# Fitting a minibinder to GTP pyrophosphokinase

The surface of GTP pyrophosphokinase that this binder covers is built mostly from helices, with a few adjoining loops. It mixes small residues and larger hydrophobic ones with polar and charged side chains. The 65-residue minibinder has three helices and lays mainly the first two against it.

Target sequence: MSDAPPLYSDRLESASRFAAVAHQGQVRRSSETPYFQHVAAVAGILERAGFAEDVVIAGLLHDVVEDTPTTLDEVSRSFGPEVARLVGFCSEVKLDASGRKRPWIDRKTDHLAALADAPVEARAVILADKLHNLAAIAHDLARGVDVWAAFHADREQVLWYYEASLRVCGEGDPRLERLALACRAVLESLD

Starting binder: MLYTILLIIRAFVYYQGPSLSPEEKREYVKEAFEEYWKAFNYLDGDPELEEEFREALEAALEQIS

A model of the two together, with the target as the first chain:
């Protein structure tokens, strides 16, 4: 029929079901849409940007360790060590040694530092994640929604974080160029 | 790719909203697709791909009963 790659994959089906179950009941803070929709969008962005299936699956799963009881060991057993490695780069450390939640700025600063050594594939997942979030912010602002009230950090801190993420993740490899340019365009549209 | 996004949205409908009415499921799918498409337009804004997205969305909505 077609010389194009198959549209369906058992691994991708398994990953989408895993993510849908893991994020069940979770909503995005700013729009109250189901959280699974965000990770699905990230996966779709990565696929369109030309990344391999392991990267697309990492996009689907990029928040399961951070936001659900799922462990990296579970991800590795179910989807392989490369997917788990990429998800690990996407997961920030939320608690200090005493089990207390760390301040927002410390979590973001430390995660950005860890990403400086990240492989291109992990940086792509981060950029796709930011692209979806930025586009959603831009569209809600254009519609008169008070987007900034939904964040724990003020507007300047949020924009700093997106700018820093793009700077850390978006340079040095031509495979990232489409994602980095898209993120930059949205950021510039915000101010 | 579009089939990937359709598969993922169908998995959401099946696993995330078992108690939702068919109309509620359709609204969640529409909202998800529109949010994804907003992000995708910044990536490359391909009109031929938009048509494929809209066709895929309609196919997904028809499968909700």
């Amino acid at each position: 029929m077609s010389d194009a790659p198959p549209l369906y994959s058992d691994r991708l089906e398994s990953a989408s079901r895993f993510a849908a179950v893991a994020h069940q009941g979770q909503v995005r803070r700013s729009s109250e849409t189901p959280y699974f929709q965000h990770v699905a969008a990230v996966a779709g962005i990565l696929e369109r940007a030309g990344f391999a299936e392991d990267v697309v699956i990492a996009g689907l799963l990029h928040d399961v360790v951070e936001d659900t009881p799922t462990t990296l060991d579970e991800v590795s057993r179910s989807f392989g060590p490369e997917v788990a490695r990429l998800v690990g780069f996407c997961s920030e450390v939320k608690l200090d040694a005493s089990g207390r939640k760390r301040p927002w700025i410390d979590r973001k600063t430390d995660h950005l530092a860890a990403l400086a050594d990240a492989p291109v594939e992990a940086r792509a997942v981060i950029l796709a994640d930011k692209l979806h979030n930025l586009a959603a912010i831009a569209h809600d602002l254009a519609r008169g929604v008070d987007v900034w009230a939904a964040f724990h950090a003020d507007r300047e801190q949020v924009l700093w974080y997106y700018e820093a993420s793009l700077r850390v993740c978006g340079e040095g490899d031509p495979r990232l160029e489409r994602l980095a340019l898209a993120c930059r365009a949205v950021l510039e549209s915000l101010d | 790719m579009l089939y990937t996004i359709l598969l993922i949205i169908r998995a959401f409908v099946y696993y995330q909203g078992p108690s939702l009415s068919p109309e509620e499921k359709r609204e969640y799918v529409k909202e998800a697709f529109e949010e994804y498409w907003k992000a995708f337009n910044y990536l490359d804004g391909d009109p031929e791909l938009e048509e494929e997205f809209r066709e895929a969305l309609e196919a997904a909505l028809e499968q909700i009963s």

Every structure and outcome here reflects a computational prediction of the interface, and none comes from a laboratory measurement. Each mutant is made from, and compared with, the best design so far, which we call the parent.

## 1. I5V+A11K

Should we prioritize I5V+A11K when choosing binders to make? No, predicted binding falls sharply. In the parent's first helix, Ile5 rests on target Gly44 and Ala11 on target Ser16. The mutant cannot be placed reliably. Valine may fall short, or lysine may crowd a close approach, but we cannot separate their effects.

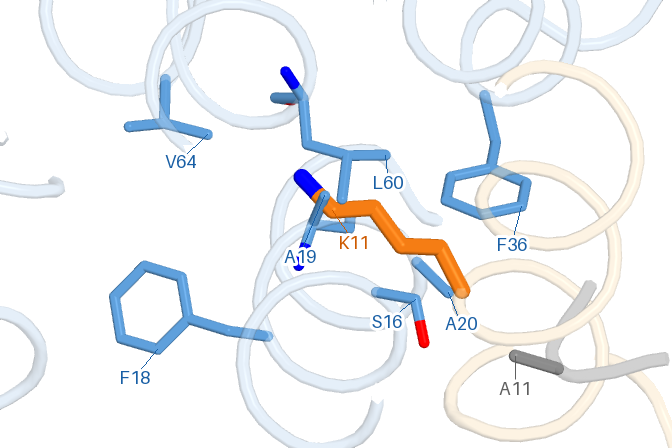
A11K overlaid on the parent complex near target Ser16, Ala20 and Phe36, with the old side chain gray, the new one orange and target residues blue. The close-ups each come from a single predicted structure, whose polar contacts are dashed; the text goes by what most predictions agree on, which may be fewer bonds.

## 2. F40E

Does F40E impair binding? Yes, severely, in the prediction. Phe40, in the binder's second helix, lies against target Arg48. Glutamate might seem a natural partner for arginine, yet no convincing complex forms. The position probably needs nonpolar bulk against the arginine more than an opposite charge.

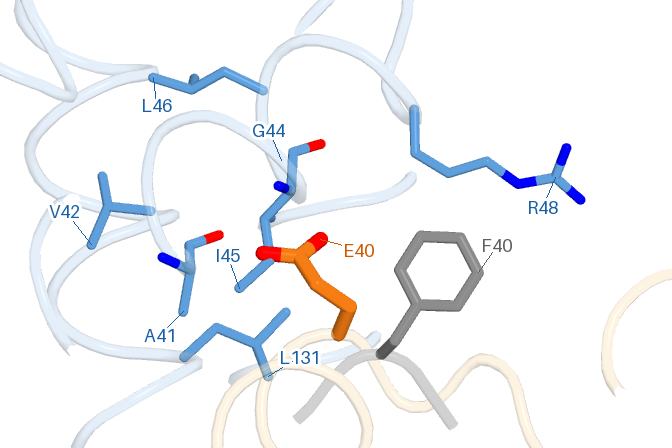
F40E overlaid on the parent complex, near target Gly44, Ile45 and Arg48.

## 3. I8K+Y15L

What would you expect I8K+Y15L to do to binding? The prediction is a drastic weakening, with no dependable fit. In the parent's first helix, Ile8 nestles among target Ser16, Phe36, Ala40 and Leu60, while Tyr15 hydrogen-bonds to target Arg17 and covers Ala20 and Val21. Lysine would bring charge into a largely greasy pocket, and leucine cannot make tyrosine's hydrogen bond. Either could be responsible.

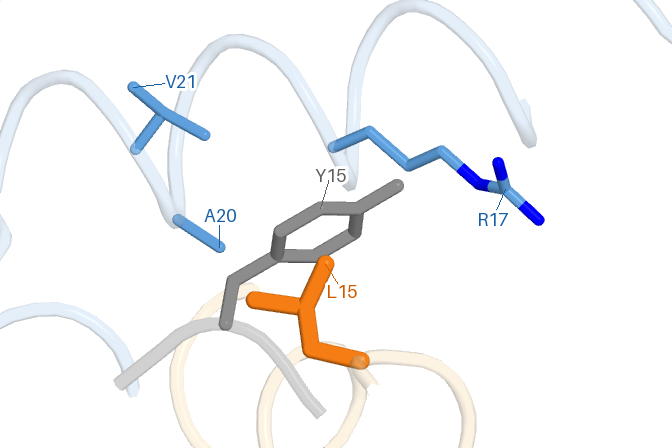
Y15L overlaid on the parent complex, beside target Arg17, Ala20 and Val21.

## 4. L43P

Could L43P give the binder a tighter hold? No, the modelled hold is far looser. Leu43, at the end of the second helix, touches target Arg48, Arg178 and Leu179. With proline, the binder's placement becomes uncertain, plausibly because proline both shortens the reach and disturbs the last helical turn.

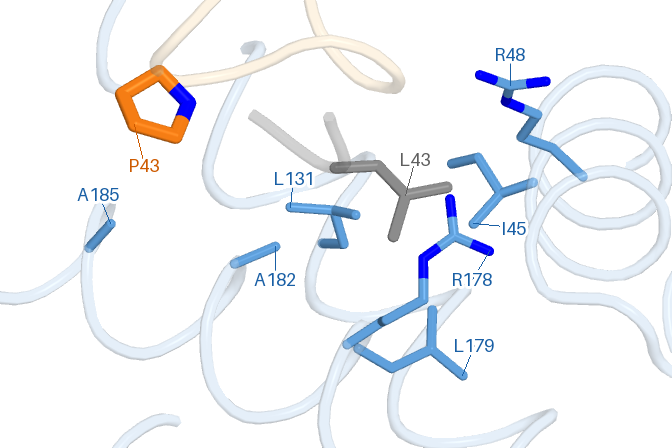
L43P overlaid on the parent complex, among target Arg48, Arg178 and Leu179.

## 5. F40P

Where does F40P land relative to the parent? Far below it in predicted binding, with no clear bound arrangement. The ring that meets target Arg48 is removed, and proline lacks the backbone hydrogen that a helix uses for bonding. Both packing and helix shape probably suffer.

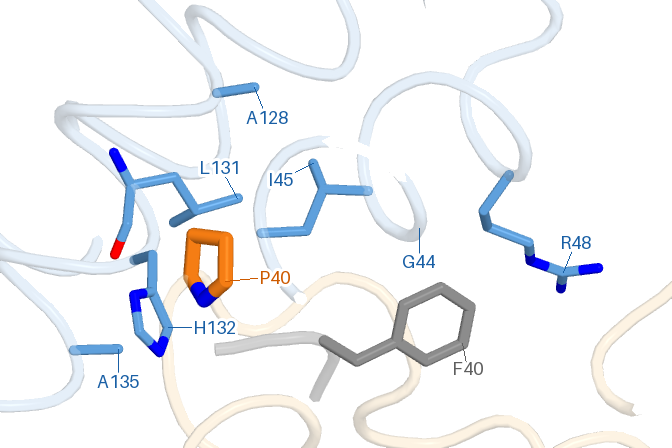
F40P overlaid on the parent complex, near target Ile45, Arg48 and Leu131.

## 6. Y42M

In the model, does Y42M tighten or loosen the complex? It loosens it greatly. Tyr42, on the second helix, spans target Ala135 and Val186, whereas the mutant finds no trustworthy fit. Methionine is hydrophobic too, so this patch may need the breadth and stiffness of a ring.

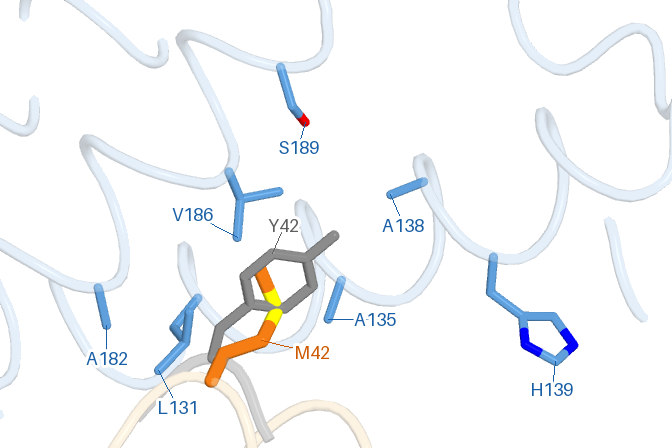
Y42M with target Ala135, Ala182 and Val186 nearby.

## 7. K38F+F40M

Does K38F+F40M deserve priority? Yes, predicted binding rises. On the second helix, Lys38 touches only target His139, while Phe38 also covers Ala135 and Ala138, whose small nonpolar side chains suit a flat ring. Met40 keeps the contact with target Arg48 and adds Ile45, and binder Leu43 picks up target Ala182. Neither change can claim the credit alone, and both pass into the new parent.

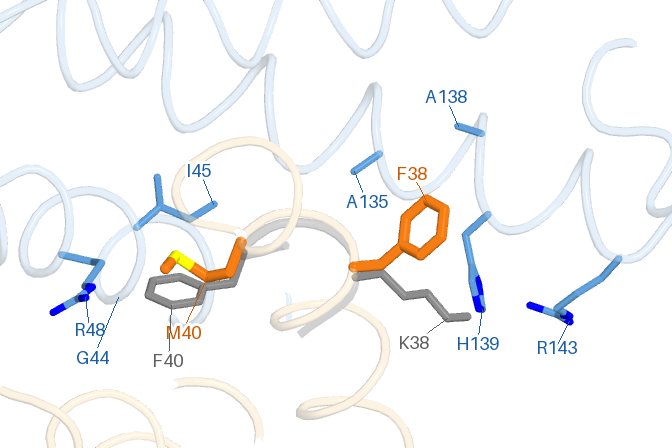
K38F+F40M with target Ile45, Arg48, Ala135, Ala138 and His139.

## 8. L2N

Does L2N impair binding? No, it improves the predicted binding. Leu2, in the binder's opening loop, has no lasting partner, but Asn2 settles against target Leu7. A polar residue may suit this loop better, although the contact alone hardly explains the gain. We carry Asn2 forward.

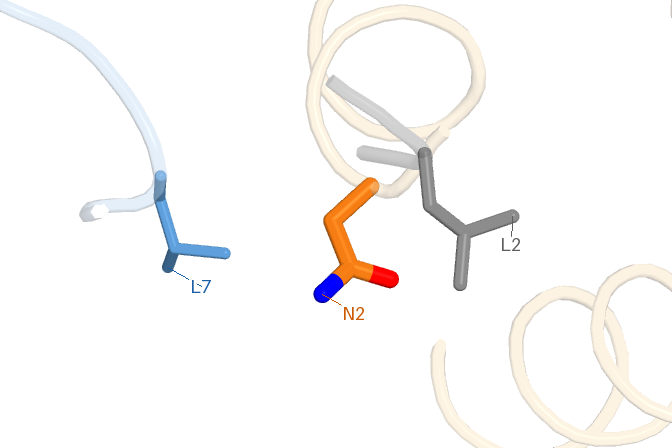
L2N beside target Leu7, with the old binder overlaid on the new complex.

## 9. A11V

What, if anything, should A11V do to binding? It is predicted to strengthen it. In the current parent, Ala11 touches target Pro34 and Phe36; Val11 instead meets Ser16 and Arg17. Binder Thr4, Tyr15 and Ala39 also gain packing against target Glu47, Arg17 and Ile45, respectively. A little more nonpolar bulk seems to seat the first helix better, where the earlier lysine may have been too long or too polar. Val11 joins the parent.

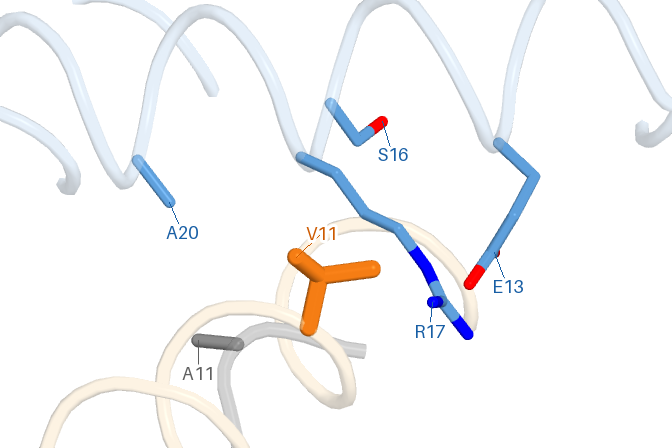
A11V near target Ser16 and Arg17, with the old binder overlaid on the new complex.

## 10. A32V+M40I

Could A32V+M40I tighten the hold? No, the computed hold is looser. On the second helix, Val32 touches target Gln37 as alanine does. Met40 meets only target Arg48 in this parent, and Ile40 adds Ile45. Binder Ala39 loses that same Ile45, while other contacts appear, including binder Ile5 with target Ala41.

More contacts, then, need not mean a better design. Both new residues branch near the backbone, which may be awkward in this stretch of helix.

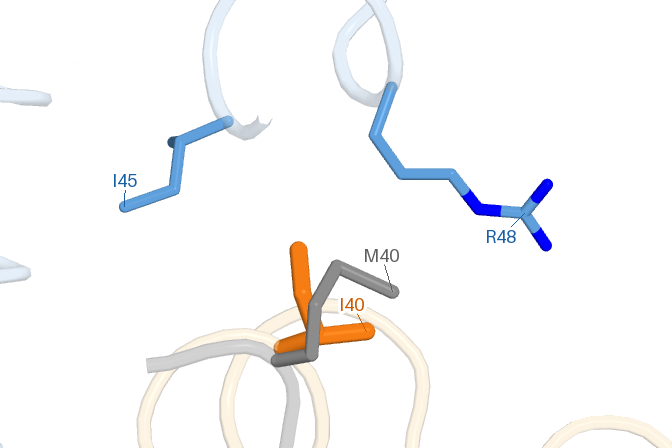
M40I beside target Ile45 and Arg48.

## 11. F12K

Where does F12K stand against the parent? Far below it in the prediction. Phe12, in the first helix, lies against target Pro34 and Phe36, both good partners for an aromatic ring. With lysine, no reliable complex emerges, which suggests that a flexible, charged chain cannot serve this nonpolar patch.

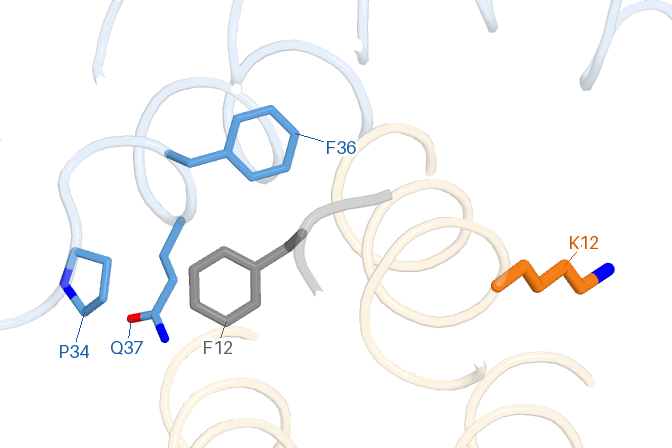
F12K overlaid on the parent complex, near target Pro34, Phe36 and Gln37.

## 12. A32T+E35N

Does A32T+E35N tighten or loosen the modelled complex? It loosens it. Thr32 keeps alanine's contact with target Gln37 and adds a hydrogen bond to it. A turn along the helix, Glu35 forms a salt bridge with target Arg28 in the starting design, but in this parent only grazes Arg28, Thr33, Gln37 and His132. Asn35 merely brushes target Gln37, His132 and His139. Losing the negative charge near Arg28, or branching at position 32, may outweigh the new bond.

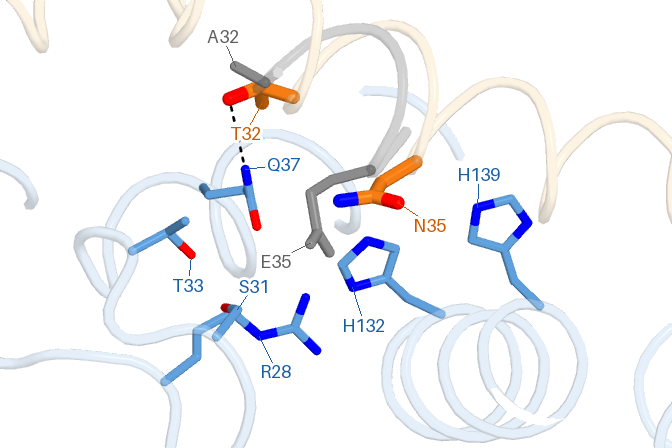
A32T+E35N with target Arg28, Gln37, His132 and His139.

## 13. Y3H+L7G

Should Y3H+L7G move up our list of binders to make? No, predicted binding falls. Neither tyrosine nor histidine at loop position 3 holds a consistent contact here. Binder Leu7, in the first helix, leans on target Tyr8, and Gly7 replaces that packing with a backbone hydrogen bond to the same residue. Binder Ala39 also loses target Ile45. Glycine's missing side chain and flexibility are plausible causes, though Y3H may contribute.

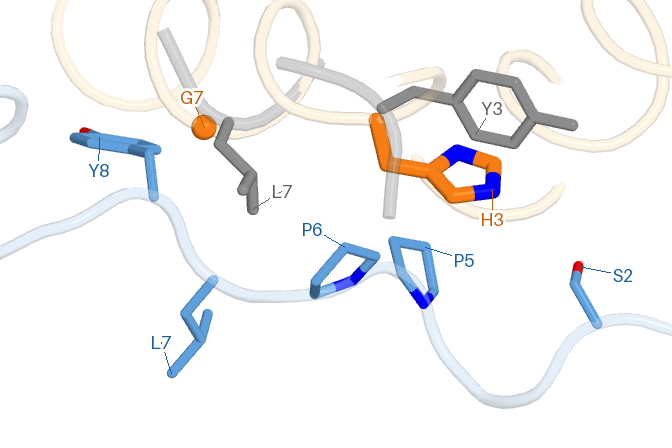
Y3H+L7G near target Pro6, Leu7 and Tyr8.

## 14. Y36W

Does Y36W impair binding? Yes, the predicted loss is large. Tyr36, in the second helix, lies across target Ala41, Gly44 and Ile45, where the small alanine and glycine allow a close approach. The mutant has no well-defined docking, so tryptophan's double ring is probably too bulky for the space.

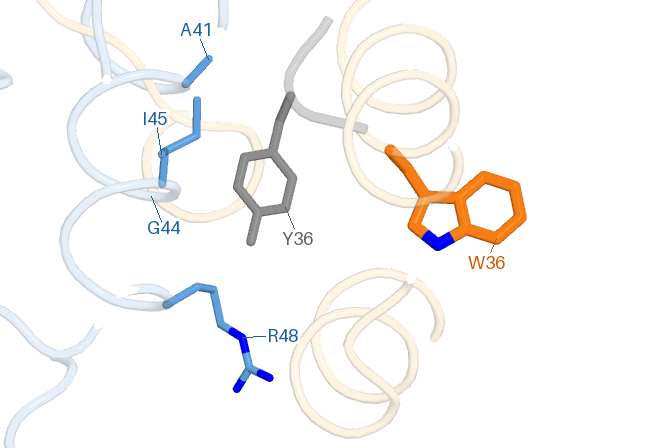
Y36W overlaid on the parent complex, against target Ala41, Gly44 and Ile45.

## 15. E35D+E51Q

What would you expect from E35D+E51Q? The model predicts stronger binding. Where Glu35 makes only glancing contacts, Asp35 forms a salt bridge with target Arg28 and sits against Gln37 and His132, hydrogen-bonding to both. The shorter side chain apparently puts the same charge in a better place. Binder Ile5 and Leu7 gain contacts with target Gly44 and Leu7, respectively, while binder Ala39 loses target Ile45.

Position 51, in the third helix, has no regular partner before or after. Asp35 is therefore the likelier cause, though it is not tested alone. Both changes enter the parent.

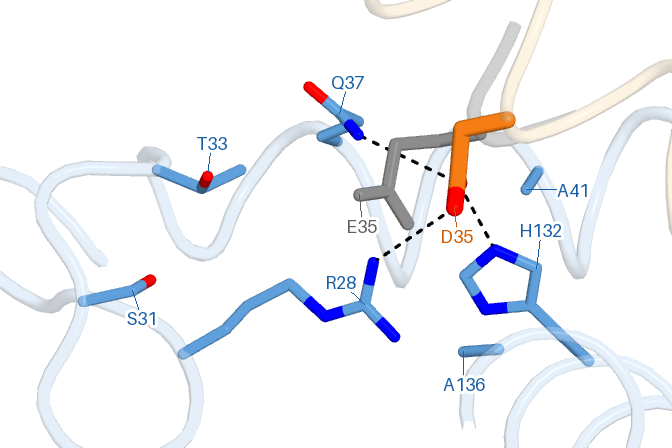
E35D among target Arg28, Gln37 and His132.

## 16. E50K

Could E50K give a tighter hold? No, the predicted hold is much looser. Neither Glu50 nor Lys50, in the third helix, engages the target consistently. Elsewhere, binder Ile5, Leu7 and Phe53 lose their contacts with target Gly44, Leu7 and Arg48, respectively, while gains include a salt bridge from binder Asp44 to target Arg48. These shifts do not readily explain so large a drop. Reversing the charge may disturb the binder itself.

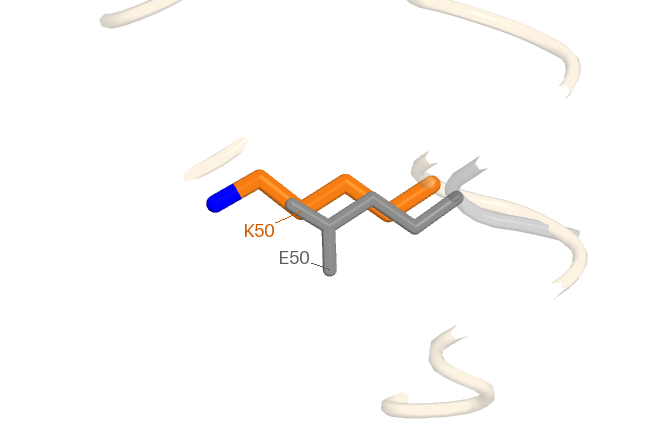
E50K, with no target residue close enough to be drawn.

## What does this target want from a binder?

The best design overall is mutant 15, which carries L2N+A11V+E35D+K38F+F40M+E51Q. It is predicted to bind far better than the start, and its interface is modelled with confidence.

Final binder: MNYTILLIIRVFVYYQGPSLSPEEKREYVKEAFEDYWFAMNYLDGDPELEQEFREALEAALEQIS

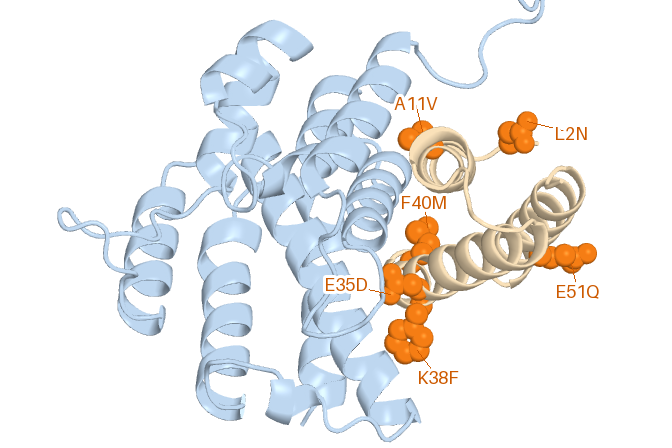
The whole final complex, with the target pale blue, the binder pale orange and side chains that differ from the start as orange spheres.

Along the binder's first helix, the predictions favor hydrophobic side chains: Leu7 against target Tyr8, Ile8 in the pocket by target Phe36 and Leu60, a compact Val11 against target Ser16 and Arg17, and aromatic Phe12 over target Pro34 and Phe36. Binder Tyr15 adds a hydrogen bond to target Arg17, and asparagine is preferred to leucine at loop position 2.

Along the second helix, they favor tyrosines at 36 and 42, and leucine at 43 between target Arg48 and Arg178. Paired changes also support a ring at 38 over target Ala135 and Ala138, a flexible nonpolar methionine at 40, and a short acid at 35 facing target Arg28, Gln37 and His132.

The predictions argue against charge in the hydrophobic contacts, proline in the second helix, a larger ring at 36, methionine at 42 and lysine at 50, even though that position lies off the interface. Less certainly, since these changes come in pairs, they also disfavor glycine at 7 and branching near the backbone at 32 or 40.